User: I have a nanobody design against competence protein TfoX from Alphaproteobacteria.

Target: MSVRPETRDYILDQLSAAGDVSARRMFGEMGLYCDGKFVGVICNDELFFKQTEQGRAFLPRLGLRPPYPGAHPYLHVTGDVLEDAGRAAELLKITTAALPMPPPRRPSRRKRAIRSEGEPSA

Starting design: DVQLVESGGGLVQAGGSLGLSCAASGTDISLNPAGWYRQAPGKQREMVATSPSADYLKYADSAKGRFTISRDNAKNTVYLQMNSLKPEDTAVYYCNYFEDSEGPPMIEYWGQGTQVTVSS

This is the structural model for those sequences.
Amino acid sequence: MSVRPETRDYILDQLSAAGDVSARRMFGEMGLYCDGKFVGVICNDELFFKQTEQGRAFLPRLGLRPPYPGAHPYLHVTGDVLEDAGRAAELLKITTAALPMPPPRRPSRRKRAIRSEGEPSA
Amino acid sequence: DVQLVESGGGLVQAGGSLGLSCAASGTDISLNPAGWYRQAPGKQREMVATSPSADYLKYADSAKGRFTISRDNAKNTVYLQMNSLKPEDTAVYYCNYFEDSEGPPMIEYWGQGTQVTVSS
């Protein structure tokens, strides 16, 4: 397991002022959500937020790093930032607000045949 | 539209082998997480093997040493080779893919699944 339960719980607690913050398992790592948007990942007990211009401007000393080999670069939220729950939650609020809404689901086709496609549970 | 199409499922005797394929369309899987999950009747869906990137692979304990995930990025396809199959490997196997990009939040996709049945 790349993320210990106590690390997950600490991160969620420190970020709780940002909104409805939750985590779920995704591709063998831990995905982080705020107010229903995917906002980052937790990998190897380290926290990463999706990079945004506004988030980088808020804490310009934080660097970008792939959370796992070959990943897109994310903003690496270091332990000293996370220890300050007010600042960590503010960064997450800024990040969540700056991220675009995910695209709406498109119907596969609307006027003809078929479509017996169901979505499996995640 | 992103589509994932699994193939290769079927009936196999215990101790046998089976290779699954997941062909993707409407996306380029080369830099994004993809993997295999399974769901047996009455059980929760569980991870079997994932490839979060081409150079990073993860396996469930139940799959280690028996199953191998691999990619062919030129064919936009993810594979699961299953060896030393046991009746408890019987399940519907699902391909899973996450489309990550710099702007929008990550989007999750699933295939329809392919049945694997291992007889004793």

With each chain numbered sequentially, how does it sit?

Reply: Every structure and binding effect here is a computer prediction, never a measurement. Binder P33, T50, P52, F98 and M106 surround the target's loop residue F27, whose backbone hydrogen-bonds to binder Y37 and T50. CDR2 lies along target G28, E29 and Y68 to G70, while CDR3 reaches target R24, K50, H72 and a proline-rich loop.

User: True or false: in the first trial, Y56S/P105M would favor binding.

Reply: False; it is predicted to disfavor binding strongly, with no reliable pose. In CDR2, Y56 hydrogen-bonds to target E29 and rests on Y68 and P69, probably beyond serine's reach. In CDR3, methionine replaces a rigid proline lying against target P100. Either mutation could be responsible.

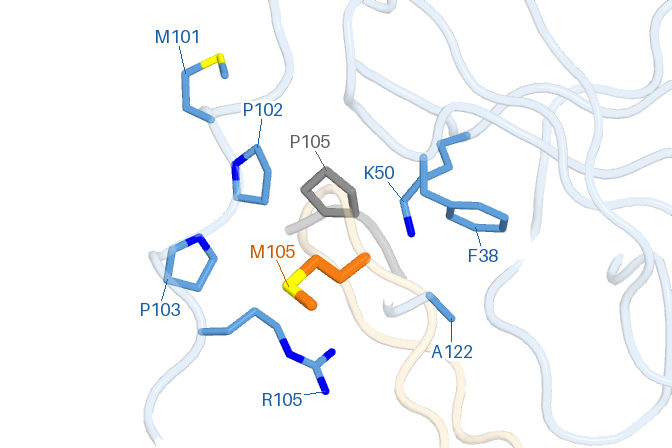
P105M near target F38, K50 and P103, with old side chains gray, new ones orange and the target blue. In every panel, a dashed line is a polar contact in that particular model; the discussion ignores those that don't recur across predictions.

User: Will T50V/D100L let the binder engage more strongly?

Reply: No, about as strongly in the prediction, so the start remains the current lead. V50 still touches target F27 but cannot hydrogen-bond to its backbone. D100 gives up a salt bridge to target K50 and hydrogen bonds to H72 and Y74, while leucine settles against F27 and F38. Hydrophobic contact may offset the polar losses.

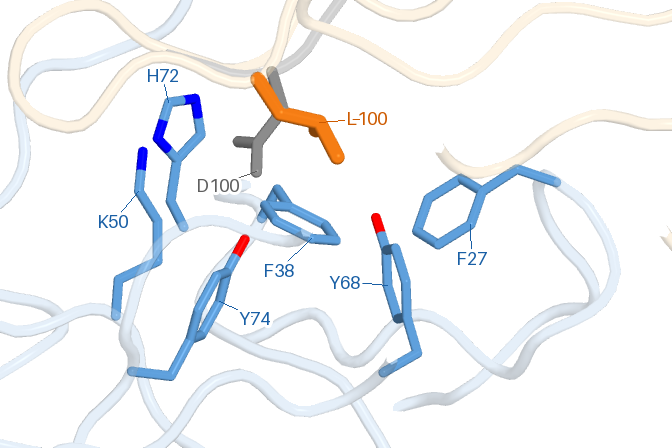
D100L among target F27, F38, K50, H72 and Y74.

User: Briefly: T50W/F98V and binding?

Reply: It greatly impairs predicted binding, leaving the placement uncertain. Both binder positions border target F27. Tryptophan may crowd it, while valine offers less surface than F98 spreads over target M26 and F27.

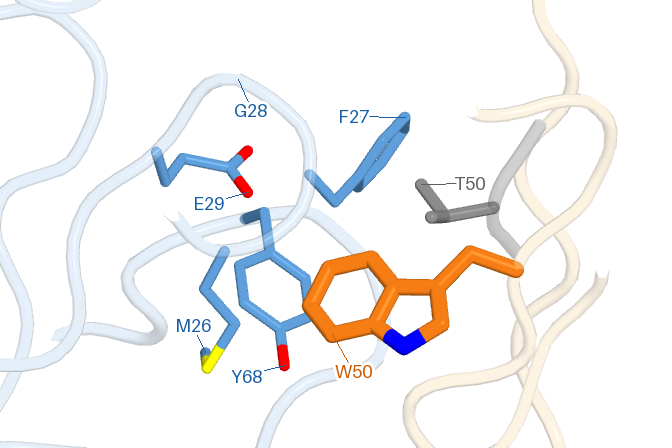
T50W beside target M26, F27 and G28.

User: Is S53R/S101E/P105G/E108R a stronger binder, a weaker one, or no change?

Reply: A much weaker predicted binder, without a dependable pose. S53 hydrogen-bonds to the backbone of target P69, where arginine may be too bulky. In CDR3, E108R turns the salt-bridge partner of target R24 into a like charge, S101E adds an acid near target K50, and P105G loosens the loop. Their effects cannot be separated.

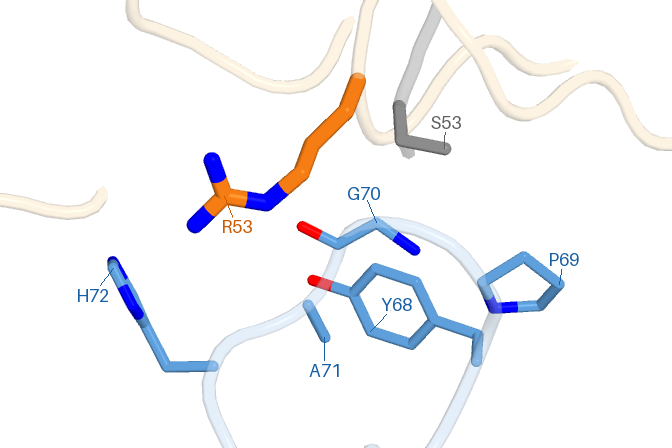
S53R near target P69, G70 and A71.

User: What does S53F/Y56K/P105Y/E108I do to affinity?

Reply: It sharply reduces expected affinity, and no trustworthy pose emerges. Binder S53 and E108 lose the groups that bond to target P69 and R24. Lysine might pair with target E29 but lacks Y56's flat ring, and tyrosine adds bulk by target P100.

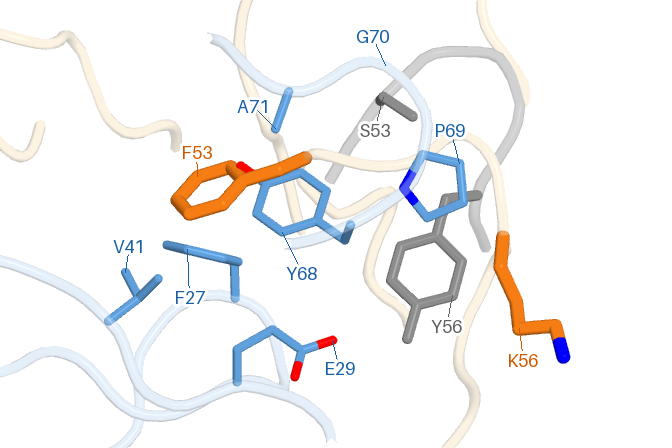
S53F and Y56K, laid onto the earlier pose, near target E29, Y68 and P69.

User: How does Y56K/S101W/P104A/M106L look for binding?

Reply: Poor; modelled binding deteriorates badly, and the docking is unresolved. The binder again loses Y56's ring. S101 and P104 bond to target K50 through their backbones, which substitutions could reposition, and branched leucine may fit target F27 and F38 less well than flexible M106.

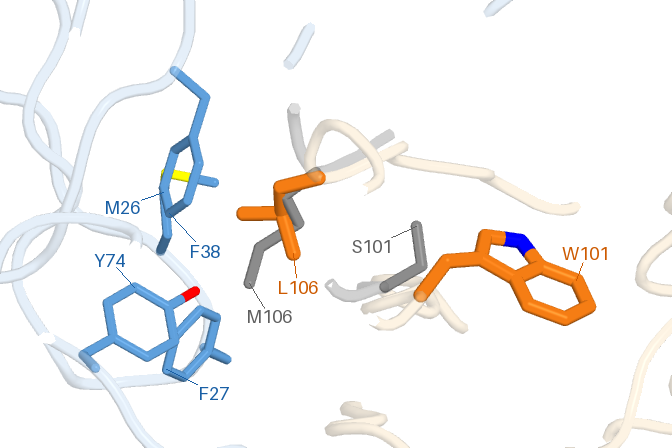
S101W and M106L, laid onto the earlier pose, near target F27, F38 and Y74.

User: True or false: P33L/Y56F/F98V/D100T would favor binding.

Reply: False; binding is predicted to suffer greatly, with no credible pose. P33 in CDR1 and F98 in CDR3 both touch target F27, so its pocket is reshaped. F56 keeps the ring but not the hydroxyl for target E29, and T100 lacks the charge for target K50.

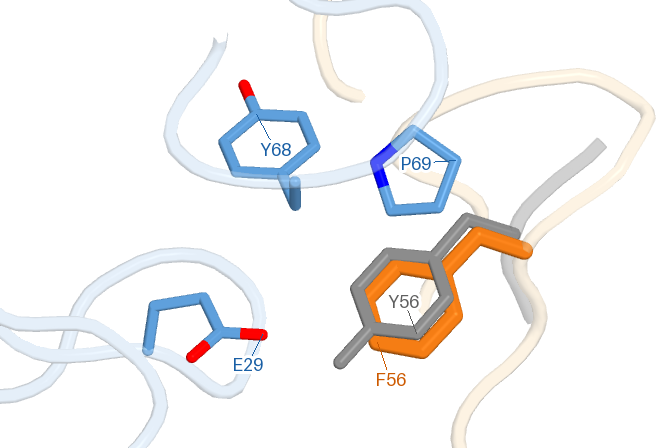
Y56F, laid onto the earlier pose, beside target E29, Y68 and P69.

User: Will N32Q/P33Y/P52M/S53L strengthen engagement?

Reply: No, it is computed to be far weaker, and the binder cannot be placed reliably. N32 only grazes target H72, but P33 and P52 cradle F27, and S53 sits against G70. Larger residues may overcrowd this surface, and losing the prolines may loosen both loops.

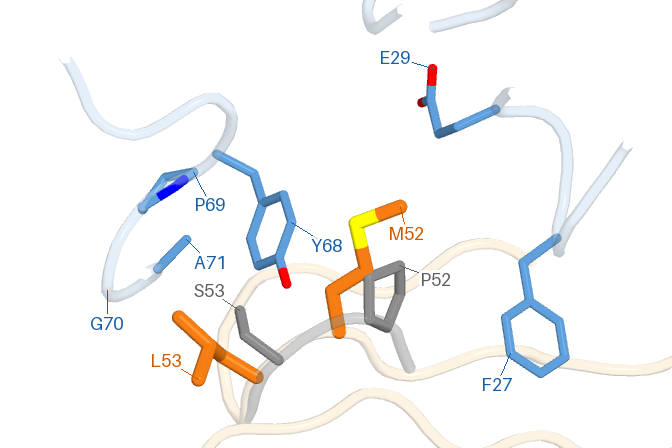
S53L and P52M near target F27, Y68, P69 and G70.

User: Briefly: L31Q/Y56D/K58N/P105G?

Reply: It severely impairs predicted binding, leaving the pose in doubt. Binder Y56 and K58 both hold target E29; aspartate could repel it, and asparagine cannot keep the salt bridge. L31 merely brushes target G70, while G105 lacks the ring that meets target P100.

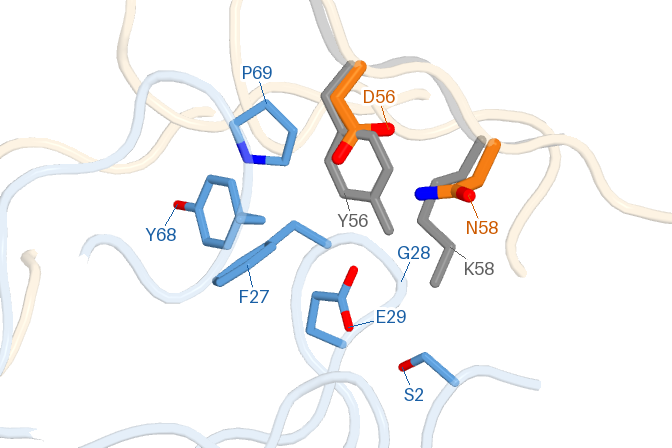
K58N and Y56D, laid onto the earlier pose, near target G28, E29 and Y68.

User: Sort T50Q/K58Y/E102D/I107M: stronger, weaker or unchanged?

Reply: Far weaker by prediction, with no settled pose. Y58 lacks the charge for target E29, and Q50 puts a longer polar chain beside F27. In CDR3, E102 hardly meets the target, while I107 leans on target P103. No single cause is isolated.

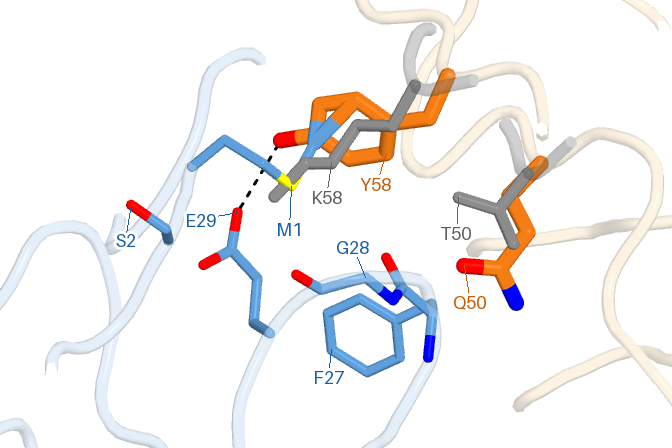
K58Y and T50Q near target F27, G28 and E29.

User: What does E102P/G103Y/P104G/I107E do to affinity?

Reply: It raises predicted affinity and becomes the current lead. The pose shifts, and Y103 lies against target Q51, where glycine offered no side chain. G104 keeps the backbone bond to target K50, E107 still touches target P103, and the binder's new P102 only skims K50 and Q51. The added ring may help, as may a reshaped CDR3.

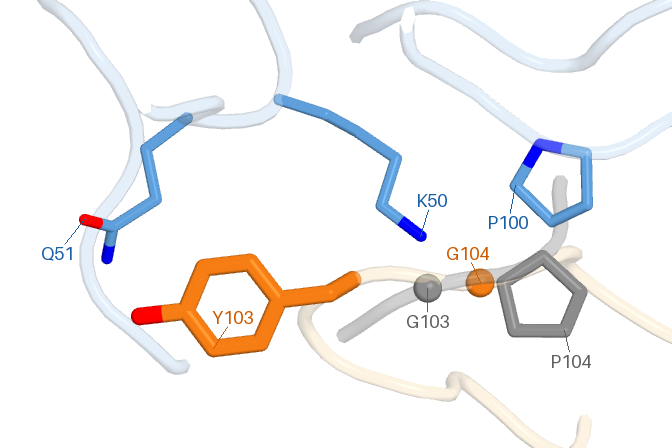
G103Y and P104G near target K50, Q51 and P100.

User: How does L31G/A54E/D55S/E99K look?

Reply: Promising: computed binding improves, and these mutations join the current lead. The contacts do not explain why. Before and after, binder position 31 grazes target H72, position 55 grazes P69 and G70, and positions 54 and 99 have no lasting partner.

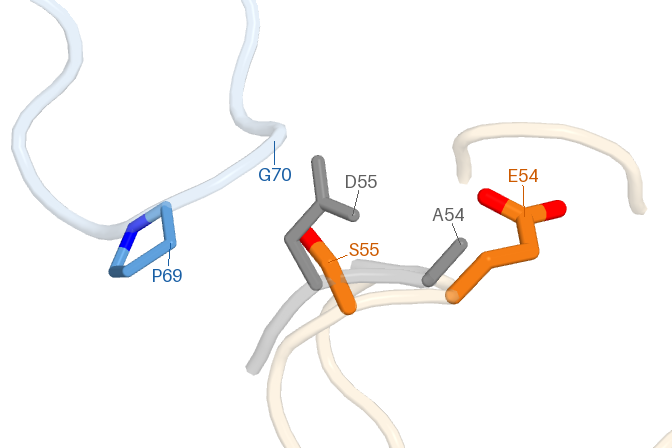
D55S and A54E near target P69 and G70.

User: True or false: P52L/F98Y/S101R/P102L would favor binding.

Reply: False; predicted binding is about the same, so the current lead stays. L52, Y98 and R101 preserve their predecessors' contacts, while binder position 102 moves from target H72, where it now rests, to P73. The pose shifts, costing binder T50 and Y56 their hydrogen bonds. New contacts, including binder P33 with target Y68, may compensate.

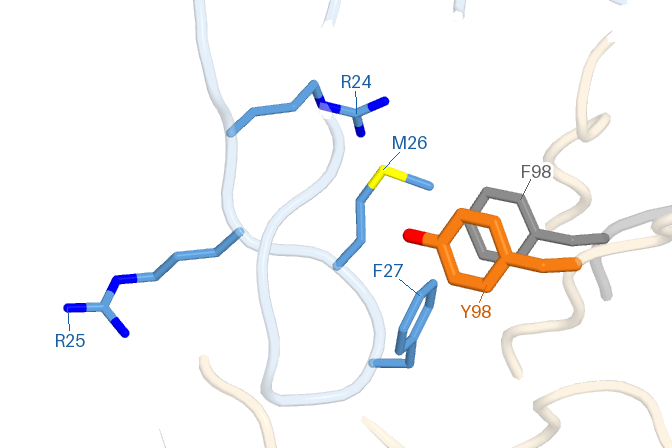
F98Y beside target R24, M26 and F27.

User: Will N32D/Y103F let it engage more strongly?

Reply: Yes, more strongly in the prediction, and this becomes the current lead. D32 hydrogen-bonds to target H72, which asparagine only brushed, plausibly because a carboxylate is the better acceptor. F103 keeps the contact with target Q51, so the hydroxyl seems dispensable. Neither mutation is tried alone.

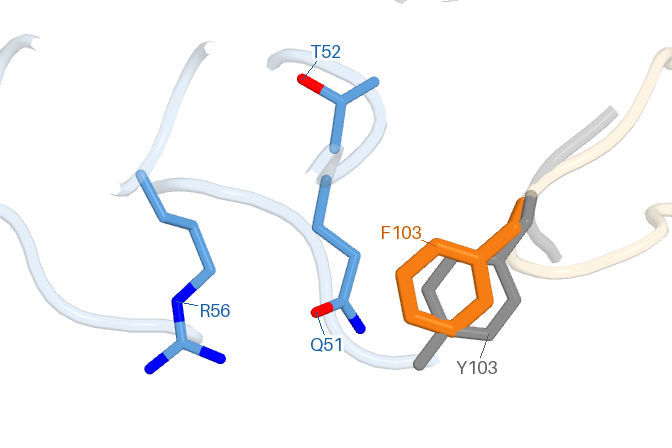
Y103F near target Q51, T52 and R56.

User: Briefly: P33F/K58S?

Reply: It heavily impairs predicted binding. S58 loses lysine's salt bridge to target E29 and hydrogen bond to the G28 backbone. F33 still touches target F27, but its bulk may disturb its neighbors: binder D32 and T50 lose their hydrogen bonds, and M106 leaves F27.

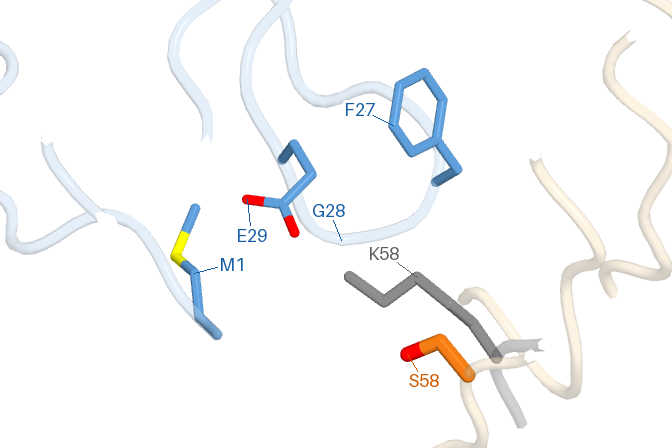
K58S near target F27, G28 and E29.

User: Sort P33Y/S53W/P105D/E107F: stronger, weaker or unchanged?

Reply: A much weaker predicted binder, with a shifted pose. Y33 reaches target F27 and Y68, but W53 touches P69 without serine's hydrogen bond. D105 trades target P103 for P102 and a backbone bond to K50, while F107 loses target P103. Binder D32, P52 and Y56 also lose contacts, suggesting that the larger rings displace the loops.

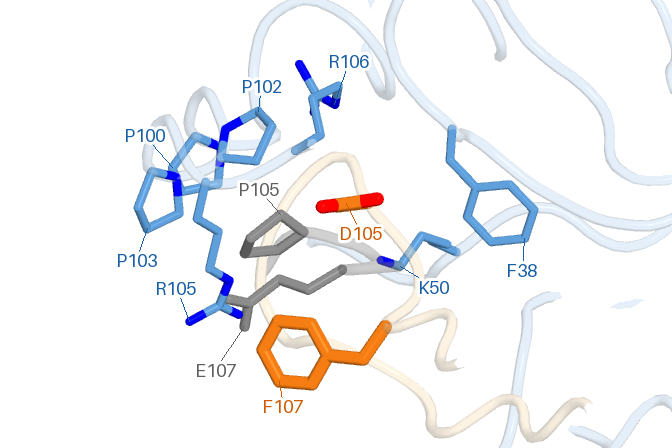
P105D and E107F near target K50, P102 and P103.

User: Which design is best overall?

Reply: The one carrying L31G/N32D/A54E/D55S/E99K/E102P/G103F/P104G/I107E. It is predicted to bind far better than the start, with a confidently modelled interface.

Final design: DVQLVESGGGLVQAGGSLGLSCAASGTDISGDPAGWYRQAPGKQREMVATSPSESYLKYADSAKGRFTISRDNAKNTVYLQMNSLKPEDTAVYYCNYFKDSPFGPMEEYWGQGTQVTVSS

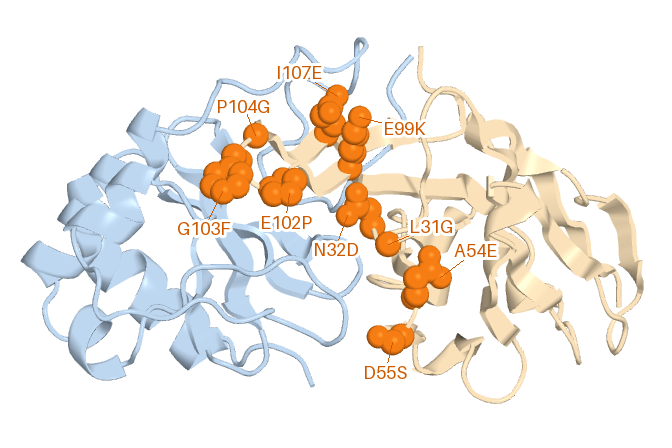
The final complex, target pale blue and binder pale orange, with side chains that differ from the start as orange spheres.

User: What does this target want from a binder?

Reply: The predictions favor a snug pocket for target F27: compact residues at binder 33 and 50, an aromatic at 98, and hydrophobic ones at 52 and 106, with Y37 bonding to the target backbone. They favor small, polar S53 by target P69, Y56 across Y68 and P69, K58 opposite E29, and E108 opposite R24. Binder 100 suits aspartate, though leucine is tolerated alongside T50V.

Gains come around the rim, in designs with an aromatic at binder 103 against target Q51 and an aspartate at 32 facing H72. The predictions argue against bulk at binder 33, 50 or 53, valine at 98, and replacing Y56, K58, P105 or E108. Since mutations always come in groups, each preference remains an inference.